Changing a minibinder against a halobacterial DUF2237 protein

The target is a DUF2237 domain-containing protein from Halobacteria, and the sequence used may be just one domain of it. The binding site is mostly loops, mixing charged and polar side chains with aromatic and aliphatic ones.

Target sequence: MSEDPGASDRGGRSEPDERAESNERGDRNVYGTELQPCSTDPMTGFLRDGCCRRVESDRGRHEICAVMTEEFLEFSKAQGNDLVSPNPEFDFPGLEPGDRWCLCLGRWLEAEEAGCAPPVVLEATHEAVLRDVEPDLLREYEYEYEYEYEYEPDS

The starting binder has 75 residues, with four helices and a long loop between the third and fourth.

Starting binder: MLTKEELLEIAEELEKIFEIEKKYGDTEEAKERLKKLEEKYGEDFDDYHDKYINPEDAYGASNLELKMERYLKDQ

This is the structural model for those sequences.
């Protein structure tokens, strides 16, 4: 494995899928660090790669990684965005409370205005969201904001 | 109004754009390809994209053929 110590590297490299590809894409989360996967079970993302990426062709901007709640799922269905019913034709599995999903930014904002926005996983939420949402607002919704270490209810 | 032949061309180009975006992210090539679609088909592409390809829903980039069929059926 020989590498150039400190010298510039212009050659191609073979690197682990998860790190090299993220760095080359430049996707960063709202903390300015490497965008983390939102969920692979269920498999989410506009491109179904588990990540809430900024995708130029994605006009819905599926950039915010949200943790589904019963209240939000009911609200979203009432607004015409049924997230509960599976639709296998479009690789959509149907969601349950506790699932993480790359939600359309506009749908999250709609829910936030109505007082029922779901919590957000900030490490998995794309920095582009900050063009439209104040950081302090996002932090109010951070999933297990104060204790990342003991976040989960027993998965 | 988009014809079936135009929709097939759009689907082929969108698949290329999605592959670029998935592998490399928001590149100049992907942006230029999307811009060319917008310029070539104008308001018809915008309507198709907003109502069938990516209406604010959870279905993502999947199954462009079915989305095209739904558009044609609704015309």

Every structure and binding outcome described here is computed rather than measured. Each mutant makes one change to the template, meaning the best design so far, and is compared with it.

Binder Ser62, in the long loop, lies against target Phe90 and hydrogen-bonds to its backbone. Is isoleucine in place of Ser62 a predicted gain-of-affinity substitution?

Prediction: No, computed affinity drops, and the mutant cannot be placed reliably on the target. Isoleucine has no hydroxyl for the hydrogen bond, and its branched bulk may not fit.

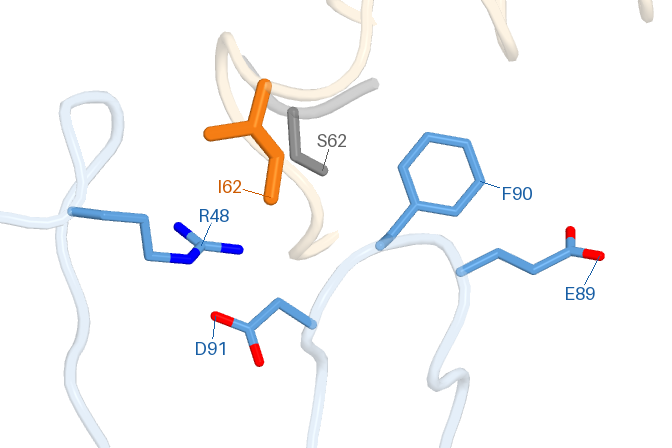
Isoleucine in place of binder Ser62 near target Arg48, Glu89, Phe90 and Asp91, with the old side chain gray, the new one orange and target residues blue. Dashes in these pictures mark polar contacts in a single prediction; the description keeps to bonds found in a majority of the models.

Binder Asp26, in the loop after helix 1, forms a salt bridge with target Arg54 but sits near the like charge of target Glu56. How does predicted affinity respond to asparagine in place of Asp26?

Prediction: Predicted affinity rises, and this mutant becomes the template. Asn26 hydrogen-bonds to the backbone of target Arg54 and Glu56 and rests against Val55 and Glu56, while binder Phe18 loses touch with target Leu47. Removing the repulsion and adding a hydrogen-bond donor probably outweigh the lost salt bridge.

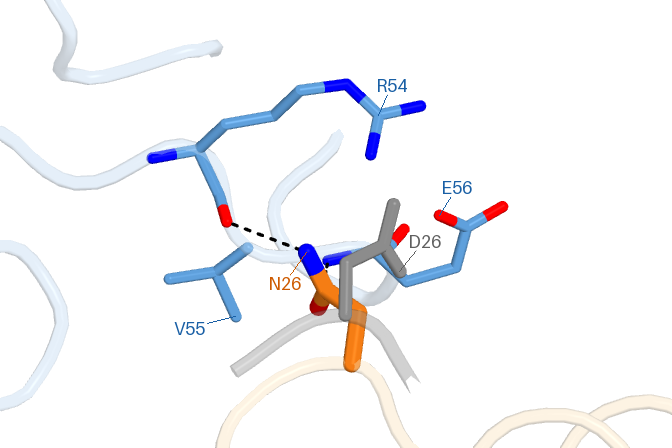
Asparagine in place of binder Asp26, with target Arg54, Val55 and Glu56.

Binder Tyr24, on helix 1, only grazes target Arg25. Would you keep or drop the mutant with phenylalanine in place of Tyr24?

Prediction: Either way; modelled binding hardly shifts, so the template stands. Phenylalanine brushes the same arginine just as lightly, suggesting that the hydroxyl contributes little.

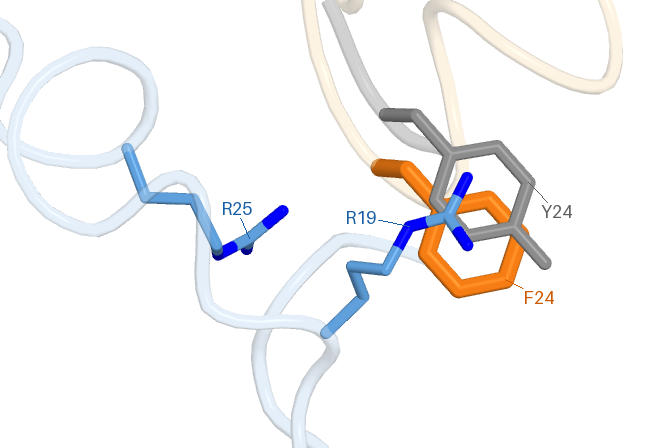
Phenylalanine in place of binder Tyr24, with target Arg19 and Arg25.

Binder Glu38, on helix 2, makes a salt bridge with target Arg59. Does lysine in place of Glu38 affect how the binder is predicted to bind?

Prediction: It seems to: modelled binding weakens. Lys38 finds no lasting partner, and binder Asn54 loses its hydrogen bond to target Asp58. The likely cause is a positive charge where the target's arginine favors a negative one.

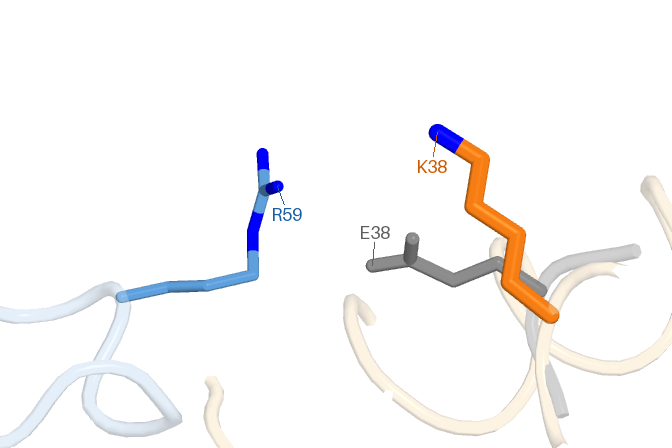
Lysine in place of binder Glu38, with target Arg59.

Binder Tyr59, in the long loop, nestles against target Asn87, Phe90 and Phe92. Is arginine in place of Tyr59 expected to bring a gain in affinity?

Prediction: No, it reduces predicted affinity sharply. The arginine hydrogen-bonds to target Asn81 and the Asp82 backbone and touches Leu83 and Phe92, leaving Asn87 and Phe90. The surrounding loop rearranges: binder Asp57 gains a salt bridge with target Arg107, but the backbone hydrogen bonds from binder Glu56 to target Arg107 and from binder Asp57 to target His62 disappear. The new polar contacts apparently cannot replace an aromatic ring seated among phenylalanines.

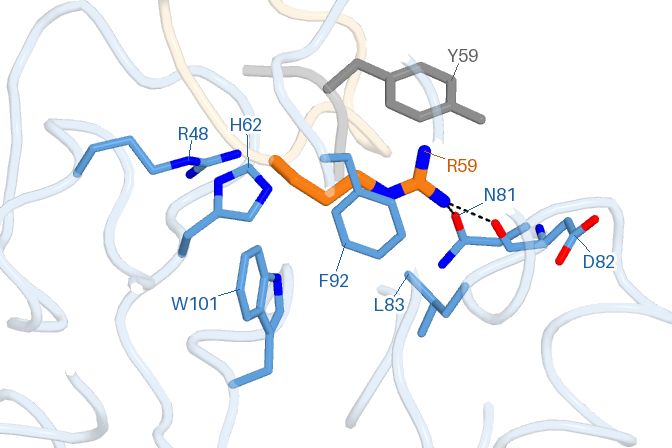
Arginine in place of binder Tyr59, with target residues including Asn81, Asp82, Leu83 and Phe92.

Binder Ala58 touches target Phe92 and Trp101, and its backbone hydrogen-bonds to target Arg48. What happens to predicted affinity with proline in place of Ala58?

Prediction: Predicted affinity holds steady, and the template is retained. Proline preserves those contacts and also reaches target Leu83. This nonpolar spot seems to accommodate the small ring without rewarding it.

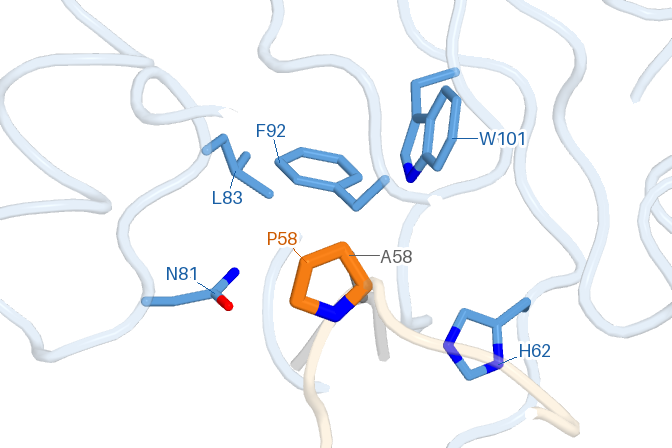
Proline in place of binder Ala58, with target residues including Leu83, Phe92 and Trp101.

Binder Asn26 lies along target Val55 and Glu56, hydrogen-bonding to the backbone of Arg54 and Glu56. Would you keep or drop the mutant with glutamate in place of Asn26?

Prediction: Drop it; modelled binding suffers badly. Glutamate forms a salt bridge with target Arg54, but gives up the backbone hydrogen bonds and brings negative charge back beside target Glu56. Both acids tried here trail asparagine, which suggests that the neutral amide suits this spot better than an ion pair does.

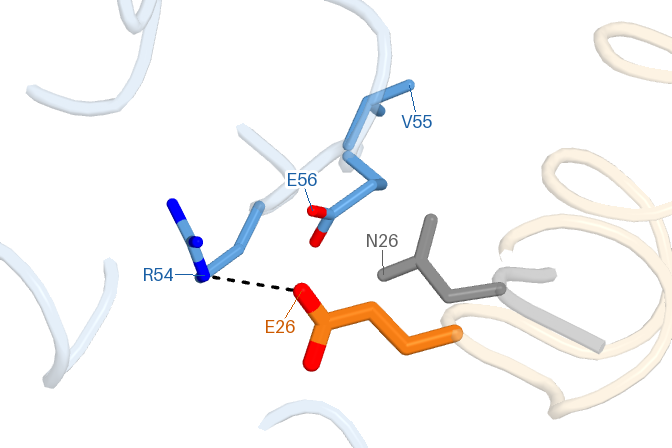
Glutamate in place of binder Asn26, with target Arg54, Val55 and Glu56.

Binder Leu34, on helix 2, leans on target Ser57. Does aspartate in place of Leu34 affect predicted binding?

Prediction: It seems to: computed binding weakens. Aspartate scarcely reaches the serine, binder Asn26 stops resting against target Glu56, and the long loop trades its bonds to target His62 and Arg107 for contacts with Asn81, Leu83 and Leu103. A short, charged side chain probably fills this space poorly, particularly with target Glu56 nearby.

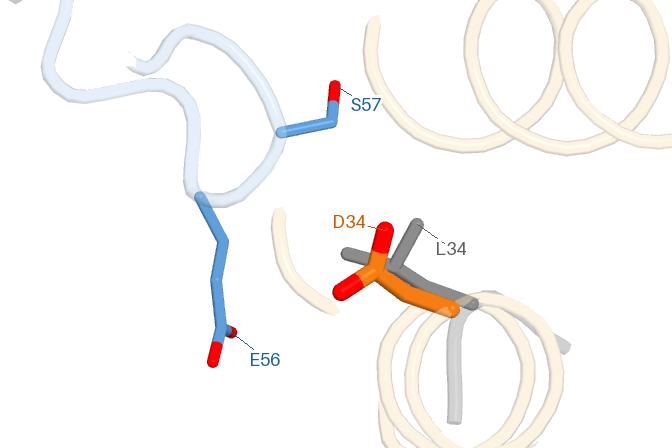
Aspartate in place of binder Leu34, with target Glu56 and Ser57.

The template still has binder Tyr59 against target Asn87, Phe90 and Phe92. Is proline in place of Tyr59 a predicted gain-of-affinity substitution?

Prediction: No, it lowers computed affinity. Proline touches target Arg48 and His62 instead, and the loop again loses its backbone bonds to target His62 and Arg107. With arginine also falling short, the tyrosine ring appears to help hold this loop in position.

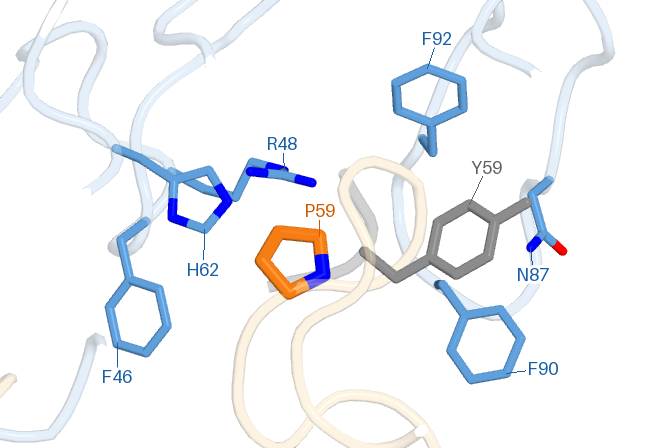
Proline in place of binder Tyr59, with target residues including Arg48, His62, Phe90 and Phe92.

Binder Leu8, on helix 1, has no consistent contact with the target. Describe the change in predicted affinity with lysine in place of Leu8.

Prediction: Predicted affinity stays about level, and the template remains. Lysine makes no lasting contact either, as expected for a position away from the interface.

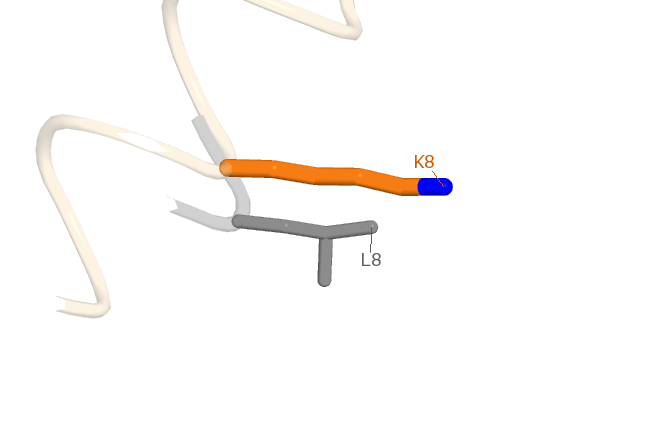
Lysine in place of binder Leu8, with no target residue close enough to be drawn.

Binder Gly60, in the long loop, just skims target Phe46 and Arg48. Would you keep or drop the mutant with methionine in place of Gly60?

Prediction: Drop it; modelled binding is much weaker. Methionine lies against target Arg48 and Phe90, but binder Ala58 leaves target Trp101, and the loop's backbone bonds to target His62 and Arg107 break. Glycine's small size or backbone freedom probably lets the loop settle into place.

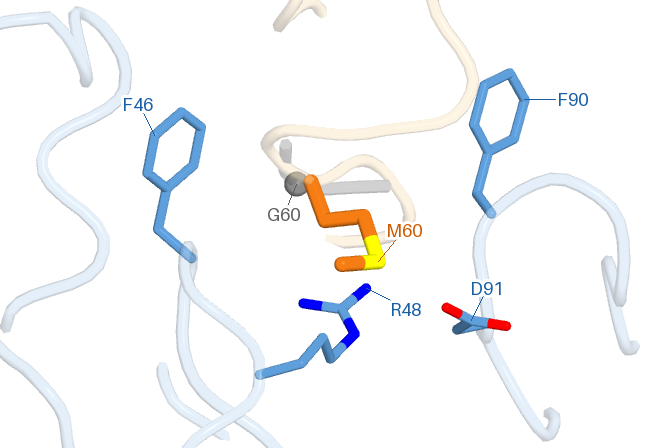
Methionine in place of binder Gly60, with target Phe46, Arg48, Phe90 and Asp91.

Binder Glu21, on helix 1, touches target Val55 and Ser57 and hydrogen-bonds to the serine's side chain and backbone. Does arginine in place of Glu21 affect predicted binding?

Prediction: It seems to: computed binding weakens greatly, and no trustworthy arrangement of the complex emerges. A carboxylate can accept hydrogen bonds from a hydroxyl and a backbone amide, and the longer, positive arginine presumably cannot take over that role.

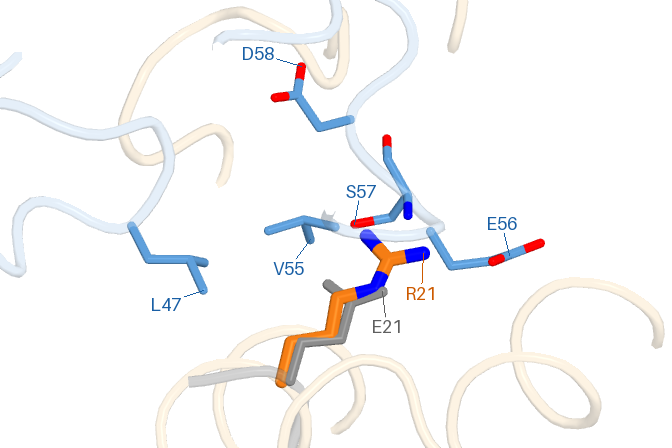
Arginine in place of binder Glu21, laid onto the template's pose, with target residues including Val55, Glu56 and Ser57.

Binder His49, on helix 3, rests against target Arg59 and hydrogen-bonds to the backbone of target Ser57. Is tyrosine in place of His49 expected to bring a gain in affinity?

Prediction: Yes, predicted affinity improves, and this mutant becomes the template. Tyrosine makes the same contacts, so they alone do not explain the gain. Its larger ring may sit better against the arginine.

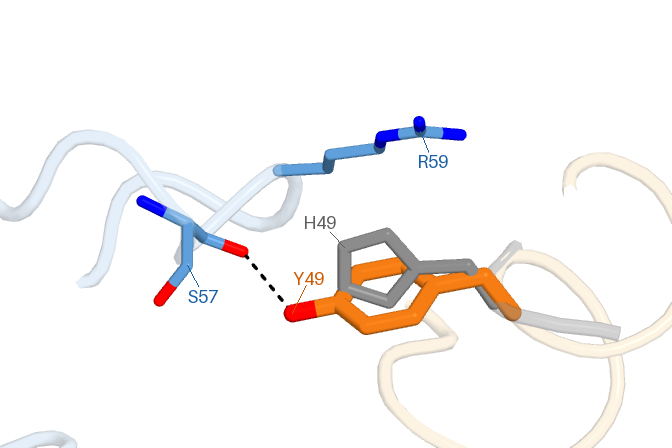
Tyrosine in place of binder His49, with target Ser57 and Arg59.

Binder Asn54, early in the long loop, touches target Phe46 and hydrogen-bonds to target Asp58 and the Ser57 backbone. How does predicted affinity respond to leucine in place of Asn54?

Prediction: Predicted affinity falls steeply. Leucine presses against target Phe46, Asp58 and Arg59, but its side chain cannot hydrogen-bond. Further along, the loop exchanges its bonds to target His62 and Arg107 for contacts with Asn81, Leu103 and Cys104. A polar anchor seems to be needed here.

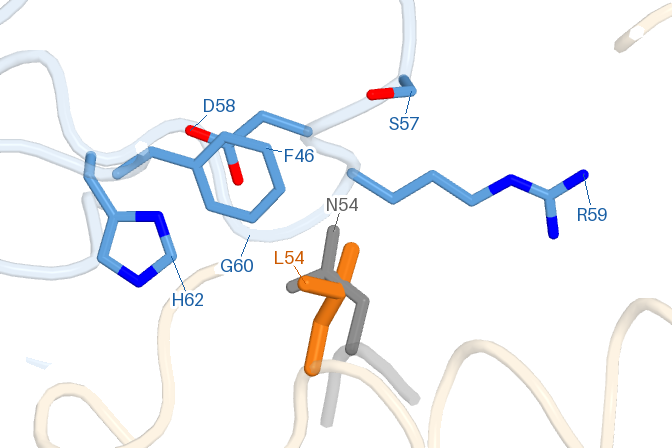
Leucine in place of binder Asn54, with target residues including Phe46, Ser57, Asp58 and Arg59.

Binder Asn54 thus remains beside target Phe46, bonded to target Ser57 and Asp58. Would you keep or drop the mutant with aspartate in place of Asn54?

Prediction: Keep it; modelled binding improves greatly, making this the template. Asp54 still touches target Phe46 and now hydrogen-bonds to the backbone of target Arg59 and Gly60. Elsewhere, the backbone of binder Lys23 bonds to target Arg25, and binder Asn26 loses its bond to target Arg54. Backbone amides are good partners for a carboxylate, which probably outweighs the like charge of target Asp58 close by.

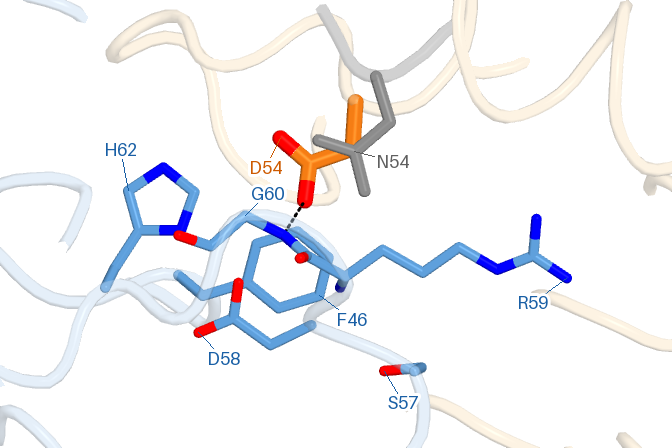
Aspartate in place of binder Asn54, with target residues including Phe46, Asp58, Arg59 and Gly60.

In this template, binder Glu21 touches target Val55 and hydrogen-bonds to the Ser57 side chain and the backbone of Glu56 and Ser57. Does alanine in place of Glu21 affect predicted binding?

Prediction: It seems to: computed binding weakens. Ala21 makes only a backbone hydrogen bond to target Arg25, and binder Asp54 loses its bond to target Arg59. Since a small neutral residue and a large positive one both fall short, the glutamate's hydrogen bonds probably matter in their own right.

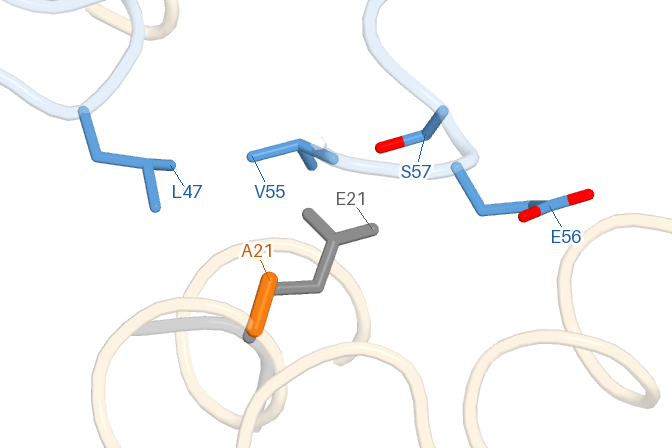
Alanine in place of binder Glu21, with target Leu47, Val55, Glu56 and Ser57.

Binder Tyr49 lies against target Arg59 and hydrogen-bonds to the target Ser57 backbone. Is histidine in place of Tyr49, restoring the starting residue, a predicted gain-of-affinity substitution?

Prediction: No, it reduces computed affinity by a wide margin. Histidine still touches the arginine but misses the serine. Binder Asp54 loses its bonds to target Arg59 and Gly60, and binder Glu56 its bond to target Arg107. Tyrosine may therefore help hold the arrangement that Asp54 relies on.

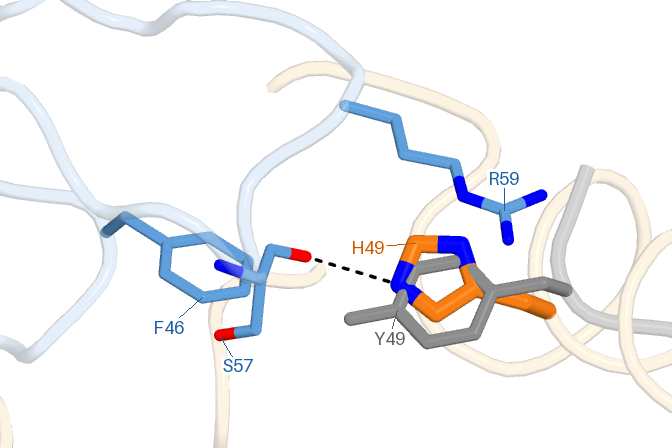
Histidine in place of binder Tyr49, with target Phe46, Ser57 and Arg59.

The best design overall carries asparagine in place of Asp26, tyrosine in place of His49 and aspartate in place of Asn54. It is predicted to bind far better than the starting binder, and its interface is modelled with confidence.

Final binder: MLTKEELLEIAEELEKIFEIEKKYGNTEEAKERLKKLEEKYGEDFDDYYDKYIDPEDAYGASNLELKMERYLKDQ

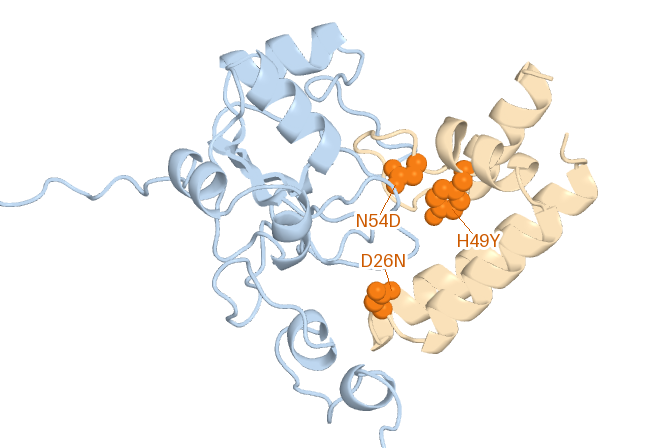
The whole final complex, with the target pale blue, the binder pale orange and the side chains that differ from the start as orange spheres.

What, then, does this target want from a binder? Along the target loop from Arg54 to Gly60, the predictions favor side chains that hydrogen-bond to the backbone: on the binder, glutamate at 21, neutral asparagine at 26, tyrosine at 49 and aspartate at 54. They also favor leucine at 34 against target Ser57, and an acid at 38, which joins binder Asp46 and Asp50 around target Arg59.

At the target's aromatic patch of Phe46, Phe90, Phe92 and Trp101, the predictions favor a binder loop with alanine or proline at 58, tyrosine at 59, glycine at 60 and serine at 62. Binder positions 8 and 24 tolerate the changes tried.

The predictions argue against acids at binder positions 26 and 34, positive charge at 21, 38 and 59, and bulky nonpolar side chains at 54, 60 and 62. Several mutants with weaker predicted binding gain contacts while losing the long loop's backbone bonds to target His62 and Arg107, so a new contact is best judged alongside what it displaces.